How a Small Helical Binder Meets a Cold-Shock Protein

Target, a cold-shock protein from Brevundimonas (possibly one domain of it): MDFDELVRIGWSPTLWKEEAAMPTGTLKFVSPDGRFGMISRDDKAPKVFVHINEARRAGLEDLPFGARFRFDVDADTETRPQAINLERL
Starting binder, a 94-residue minibinder: SPEDRAILEYLDKMEDFMENNYKYMSEEQREEFLEVIRYIEENGSVEDYEVEEPEESDLGIMVHVIKLMLRKYPGYRREIIRRIKRLLRRLEAQ

Predicted structure:
């Protein structure tokens, strides 16, 4: 079965990869000026950096310490991973 | 005191932040960060040490957060620096 036939029947390598469970976690650090934070992940993977702009995209005014989020991790090989697409739980 | 305990717990979280950012820093940035720590120890302040826009680099973010911590908690300057030096010594041993 070739690749074109897999796509025709609805198979997608990108869709399969993106169906993995989204991480969840708790905001455990907020810098003194409120611009930067660290989310402690429930799955015990390394903590992930978050910028206040991502909270603002999610409709929040700030990074609320102790808040819980569902999120994606945007990992660039040349920069630190960061949380994006926040959804407050 | 409850206030002291809360501040020390926040310093624990600052250390986690520093560690998670330090591992993405280049060797050159790490060397510059060590110079910042020496500068603070020798001068008792970091106000004369300017950094580029903090959102532009892991080094800039680290130095920016240290400046904010020292400004917000002046009575904990020695403790803040001691914790950062201990962290760096541990990370260099890895």
């Amino acid at each position: 079965m070739d690749f074109d036939e897999l796509v025709r029947i609805g198979w997608s390598p990108t869709l399969w990869k993106e169906e993995a469970a989204m991480p969840t976690g708790t905001l455990k650090f907020v810098s003194p000026d409120g611009r930067f934070g660290m989310i402690s992940r429930d799955d015990k993977a390394p903590k992930v950096f978050v910028h206040i702009n991502e909270a603002r995209r999610a409709g929040l005014e700030d990074l609320p310490f102790g808040a819980r989020f569902r999120f994606d991790v945007d990992a660039d090989t040349e920069t630190r991973p960061q949380a994006i697409n926040l959804e407050r739980l | 005191s409850p206030e002291d305990r809360a501040i020390l717990e926040y310093l624990d979280k600052m250390e986690d932040f520093m560690e998670n950012n330090y591992k993405y820093m280049s060797e050159e940035q790490r060397e510059e960060f060590l110079e910042v720590i020496r500068y603070i120890e020798e001068n008792g302040s970091v106000e004369d040490y300017e950094v580029e826009e903090p959102e532009e680099s892991d080094l800039g973010i680290m130095v920016h957060v240290i400046k904010l911590m020292l400004r917000k908690y002046p009575g904990y300057r020695r403790e803040i620096i001691r914790r950062i030096k201990r962290l760096l010594r541990r990370l260099e041993a890895q």

Cold-shock proteins are known for binding single-stranded nucleic acids. The site here combines strand residues K28, F29, V30, F36, G37, M38, V48 and F49 with loop residues S31, P32, D33, R35, P46, K47, F65, T79, R80 and P81. It is therefore a greasy, aromatic patch ringed by charge, much of it positive.

The starting binder covers this patch mainly with helix 1 and helix 3. From helix 1, F17 sits on target F29, F36, M38 and F49, while Y10 rests on F29 and hydrogen-bonds to the backbone of V30. From helix 3, I61 covers F36 and F49, and L68 meets P32 and D33. Every structure and every outcome below is computed by a predictive model; none comes from a laboratory assay. Each candidate is compared with the current lead, which at first is the starting binder.

The first candidate is K13H + P54N + E55Q + I61F. In the lead, K13 on helix 1 lies against target F29 and F65, P54 in the loop only grazes R35 and F36, E55 forms a salt bridge with R35 and also contacts H51, and I61 covers F36 and F49. The candidate falls far behind in the prediction, and the starting binder stays the lead. The model settles on no dependable pose, so there are no new contacts to read. One possible factor is that E55Q removes the negative charge that pairs with R35.

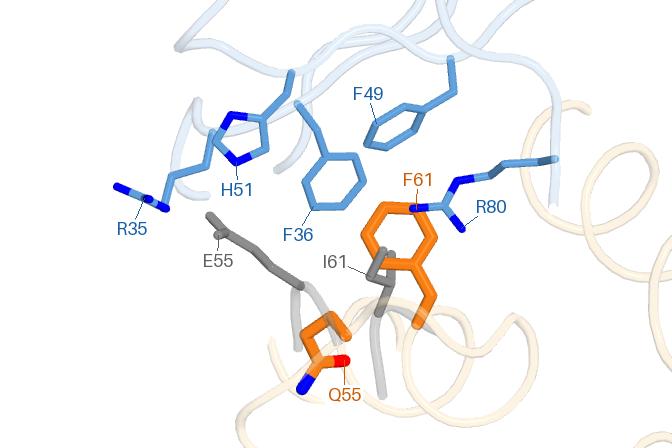
I61F and E55Q near target residues R35, F36, F49, H51 and R80, with the old side chains gray, the new ones orange and the target blue. Only one of the repeated predictions is pictured each time, with dashes for its possible hydrogen bonds; the discussion ignores those that don't recur across predictions.

Next comes Y10L + F17D + I61F + V65I. Y10, F17 and I61 hold the contacts already described, and V65 on helix 3 lightly touches target F29, S31 and F36. Predicted affinity is far lower, and the lead is unchanged. Again no reliable pose emerges. F17D probably hurts, since it would set a negative charge among nonpolar target side chains.

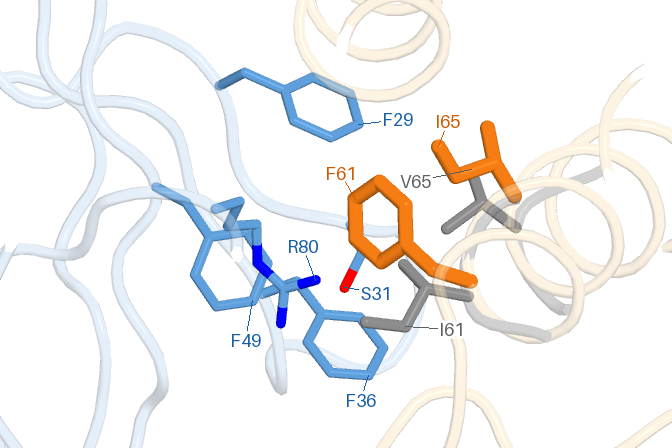
I61F and V65I, laid onto the earlier design's pose, near target residues F29, S31, F36, F49 and R80.

The following candidate carries a single change, K13N, at the helix 1 position where lysine lies against target F29 and F65. It is predicted to stabilize the complex by a large margin and becomes the current lead. N13 hydrogen-bonds to the backbone of K28 and rests on K28 and F29. A likely reason is that asparagine is neutral and can hydrogen-bond, whereas lysine brings a positive charge close to another lysine.

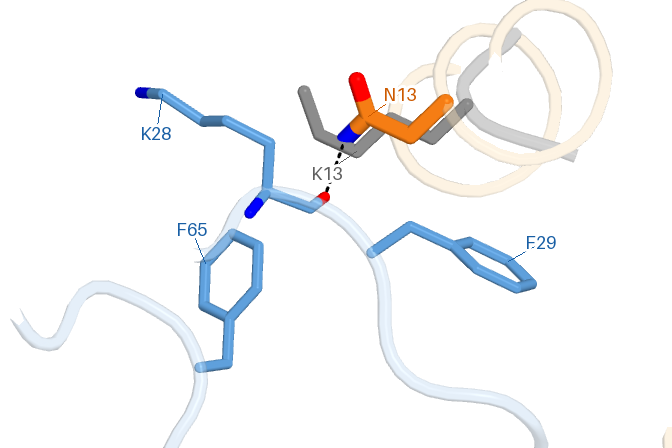
K13N beside target residues K28, F29 and F65.

F17W + E55R + K72R is tried on this new lead. F17 now also reaches target G37, E55 still pairs with R35, and K72 on helix 3 just grazes P32. The candidate is predicted to destabilize the complex severely, so it is set aside. With no trustworthy pose, the contacts cannot explain why, but E55R would put two positive charges near each other at R35.

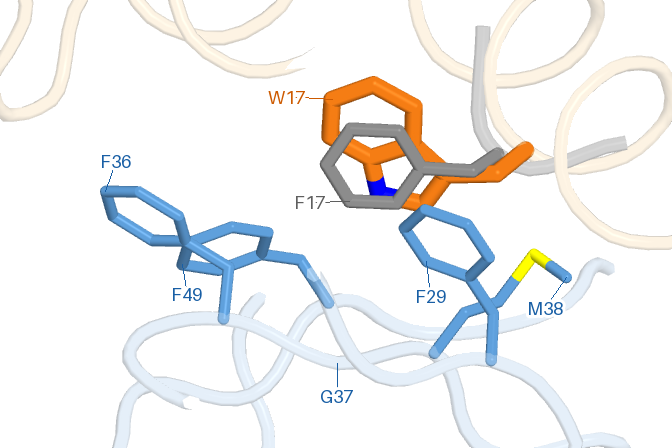
F17W amid target residues F29, F36, G37, M38 and F49.

F17Y + Y24E + E55D + K72Q revisits three of those positions and adds Y24, a helix 1 residue lying on target R80 and P81. It, too, comes out far behind, and the lead holds. The model gives no firm pose. F17Y may contribute by bringing a polar hydroxyl to a mostly nonpolar patch, though the four changes cannot be separated.

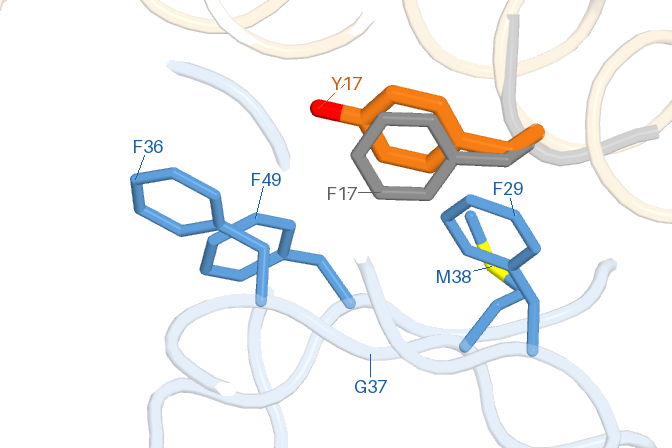
F17Y, laid onto the earlier design's pose, amid target residues F29, F36, G37, M38 and F49.

P54L + E55W + D58E + I61T works along the loop and the start of helix 3. In the lead, P54 touches target F36, E55 pairs with R35, D58 forms a salt bridge with R80, and I61 covers F36 and F49. Predicted affinity is lower, and the lead stays. L54 finds no lasting contact and W55 lies on R35 and H51. E58 touches T79 and R80 and hydrogen-bonds to the backbone of R80, while T61 keeps its old contacts and adds a hydrogen bond to R80. Away from the changes, N13 loses its contacts with K28 and F29, which may outweigh these gains.

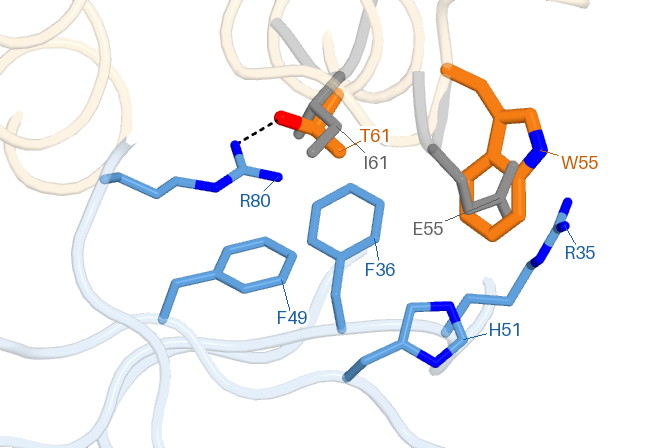
I61T and E55W near target residues R35, F36, F49, H51 and R80.

N13D + E55G + L68S changes the asparagine that contacts target K28 and F29, the glutamate paired with R35, and the leucine on P32 and D33. This candidate comes out behind, and is not carried forward. D13 keeps only F29, G55 makes no steady contact, and S68 still meets P32 and D33. Glycine has no side chain with which to replace the charge pairing at R35, a plausible part of the loss.

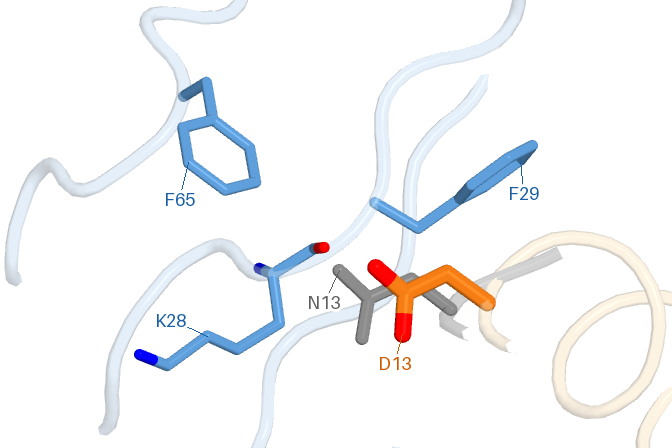
N13D beside target residues K28, F29 and F65.

N13R tests the same helix 1 position alone, replacing the asparagine that hydrogen-bonds to the backbone of target K28. The model predicts weaker binding than the lead's, so N13 remains. R13 leaves K28 and F29 and lies on F65 instead. Returning a positive charge to the neighborhood of K28 is the likely problem, in line with the gain from K13N.

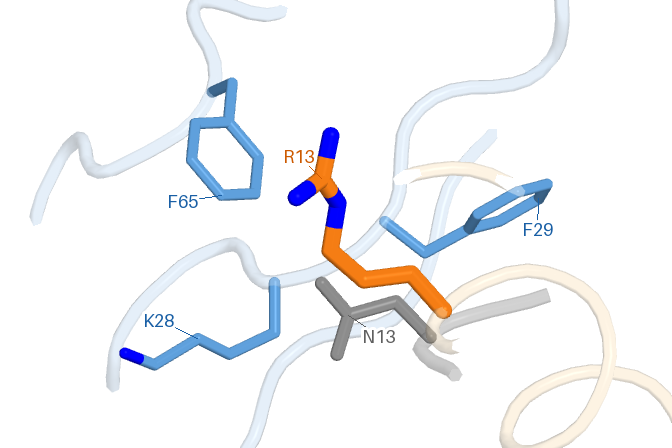
N13R beside target residues K28, F29 and F65.

N21M + E56D + D58N comes next. N21 on helix 1 barely reaches target F49 and R80, E56 in the loop has no steady contact, and D58 holds its salt bridge with R80. Predicted affinity is higher, and this candidate becomes the current lead. M21 now rests on F49 and R80, the backbone of D56 hydrogen-bonds to R80, and the side chain of N58 hydrogen-bonds to R80 and to the backbone of T79. The larger nonpolar side chain at 21 probably suits F49 better, but the shares of the three changes are unknown.

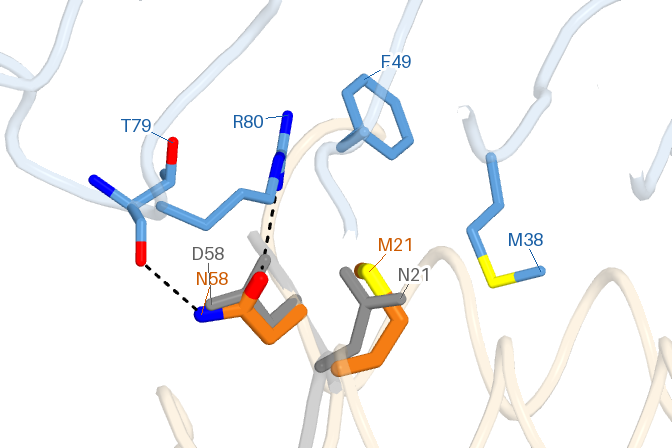
N21M and D58N near target residues M38, F49, T79 and R80.

Y10I + M21S + D56W + S57F replaces Y10 on target F29 and V30, M21 on F49 and R80, D56 with its backbone bond to R80, and S57, which only brushes R80. The result is predicted to be much weaker, and the lead stands. I10 loses steady contact and S21 keeps only a hydrogen bond to R80. W56 lies on F49 and H51, and F57 on F49, T79 and Q82. Isoleucine lacks the hydroxyl and aromatic ring of Y10, so losing that anchor may cost more than the added aromatics return.

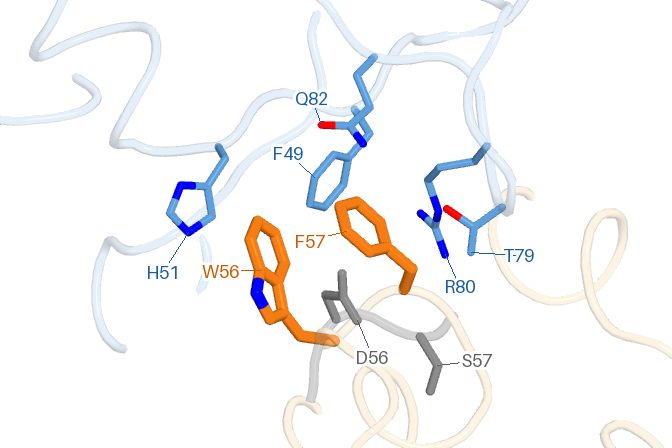
S57F and D56W near target residues F49, H51, T79, R80 and Q82.

N13D + M14V + H64Y involves N13 at target K28 and F29, M14 on F29, and H64 on helix 3, which hydrogen-bonds to D33 and R35. It trails in the prediction and is dropped. D13 only grazes K28 and F29, V14 still touches F29, and Y64 keeps both hydrogen bonds while adding contact with D33 and F36. The weakened hold at position 13 is a reasonable suspect, though not an isolated one.

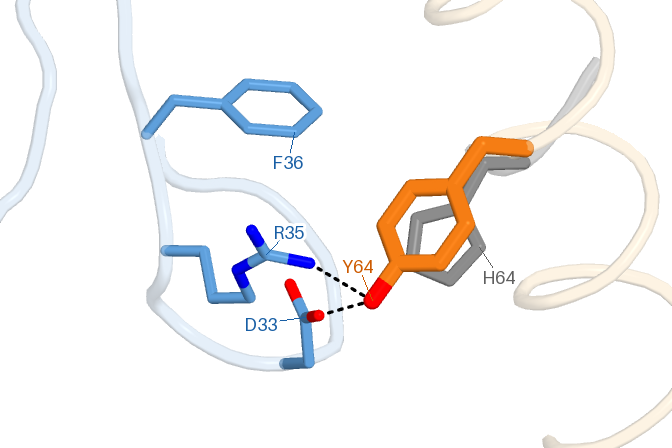
H64Y near target residues D33, R35 and F36.

M14F is a single change to the helix 1 methionine that lies on target F29. Predicted affinity is essentially level with the lead's, so the lead is kept. F14 still contacts F29, and V65 gains contact with S31 and F36. Both side chains are large and nonpolar, which could explain the small effect.

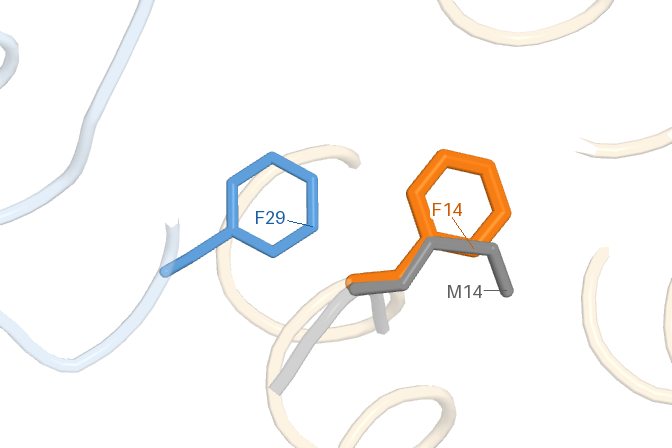
M14F against target residue F29.

K67R swaps one positively charged side chain for another on helix 3, where K67 has no steady target contact. The prediction hardly moves, and the lead remains. R67 finds no steady contact either, as fits a position away from the interface.

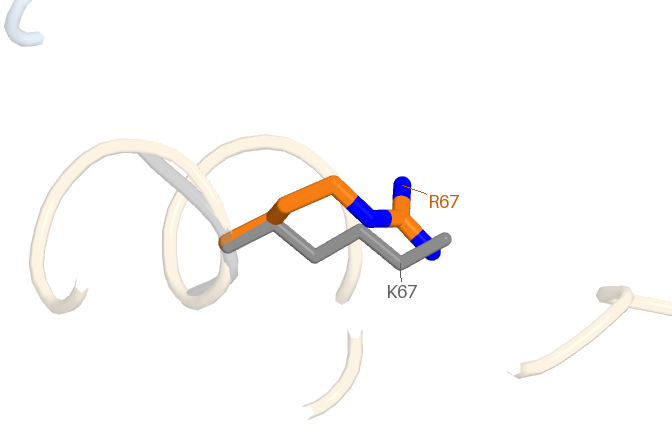
K67R on helix 3, with no target residue close enough to be drawn.

M14F returns in M14F + N20L + G60S + I81V. M14 lies on target F29 and N20 on K47, while G60 and I81 touch nothing steadily. This candidate comes out ahead and becomes the current lead. F14 stays on F29, and L20 now covers M38, K47, V48 and F49; S60 and V81 remain without contact. Leucine's nonpolar side chain plausibly suits this patch better than asparagine. M14F alone made little difference, but the combination does not prove that N20L supplies the gain.

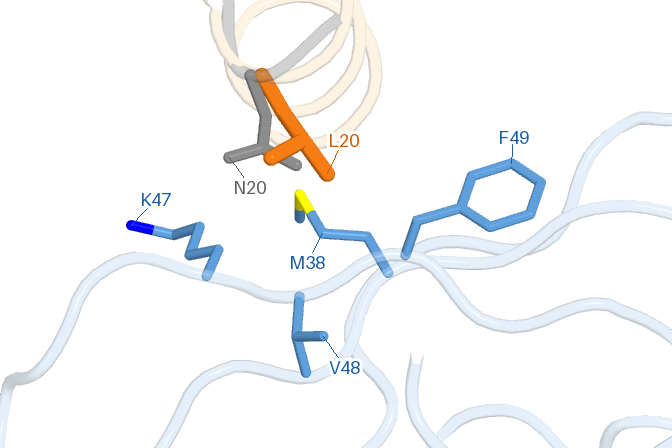
N20L against target residues M38, K47, V48 and F49.

V65I is tested alone on helix 3, where V65 touches target S31 and F36. It is predicted to bind about as well as the lead, which is retained. I65 keeps both contacts, while K72 loses its contact with P32. The two side chains are similar in character, so a near tie is unsurprising.

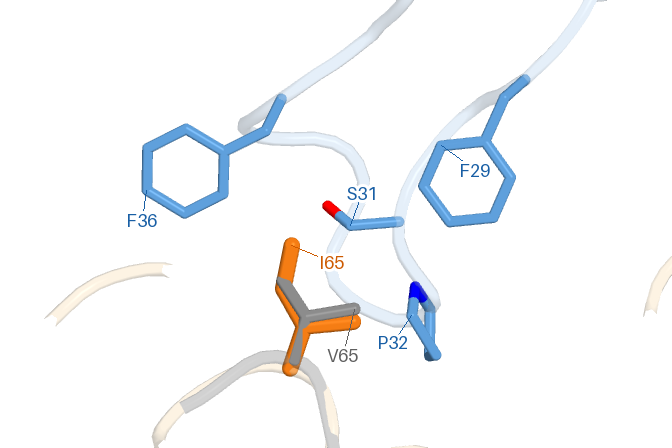
V65I near target residues F29, S31, P32 and F36.

F14W + F17H + L68P alters F14 on target F29, F17 across F29, F36, G37, M38 and F49, and L68 on P32 and D33. The model puts it far behind, and the lead does not change. W14 and P68 keep their contacts, but H17 retains only F29 and M38. Histidine is smaller and more polar than phenylalanine, a likely handicap here.

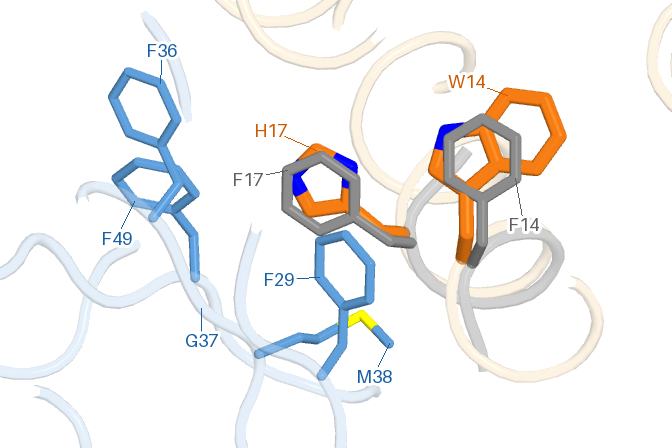
F17H and F14W amid target residues F29, F36, G37, M38 and F49.

R5E + L20E + N58P + L68A changes R5, which has no steady contact, L20 on target M38, K47, V48 and F49, N58 with its hydrogen bonds to R80 and the T79 backbone, and L68 on P32 and D33. Predicted affinity drops, and the lead is kept. E5 still touches nothing, E20 keeps only K47, P58 lies on T79 without the hydrogen bonds, and A68 holds its contacts. An acid at 20 could suit K47, but it gives up the nonpolar contacts around it.

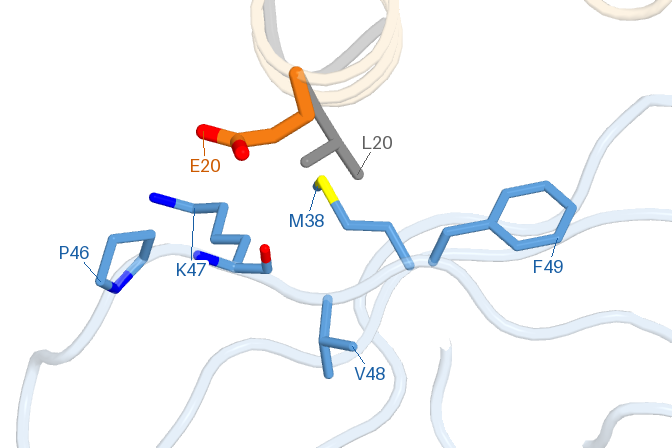
L20E near target residues M38, P46, K47, V48 and F49.

The overall best is therefore the lead formed by M14F + N20L + G60S + I81V, which also carries K13N, N21M, E56D and D58N. It is predicted to bind far better than the starting binder.

Best design: SPEDRAILEYLDNFEDFMELMYKYMSEEQREEFLEVIRYIEENGSVEDYEVEEPEDSNLSIMVHVIKLMLRKYPGYRREIVRRIKRLLRRLEAQ

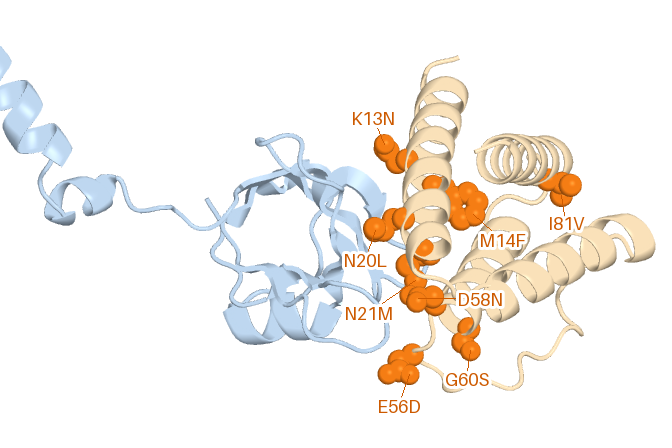
The whole final complex, with the target pale blue, the binder pale orange and the side chains that differ from the start shown as orange spheres.

What does this target want from a binder? The predictions favor a nonpolar helix 1 face centered on F17, which covers target F29, F36, G37, M38 and F49. Tryptophan, tyrosine, histidine and aspartate at 17 all appear in candidates that fall far behind, though always beside other changes. Y10 joins aromatic contact with F29 to a hydrogen bond at V30, and both candidates that replace it do badly. Position 14 accepts methionine or phenylalanine about equally.

The clearest lesson is at position 13. A neutral asparagine that hydrogen-bonds to the K28 backbone is favored over lysine or arginine, each compared alone; aspartate appears only in weaker combinations. Large nonpolar side chains at 20 and 21 seem to suit the area around M38, V48 and F49, but their gains came in company.

On helix 3, the best design uses I61 against F36 and F49, H64 for hydrogen bonds to D33 and R35, and L68 against P32 and D33. Valine and isoleucine are nearly interchangeable at 65. Near R80, N58 offers hydrogen bonds to the target, while D56 adds one from its backbone. Keeping E55 is prudent, since every candidate that changes it loses, but none isolates it. The predictions advise against positive charge beside K28 and, less certainly, against polar or charged replacements within the greasy center.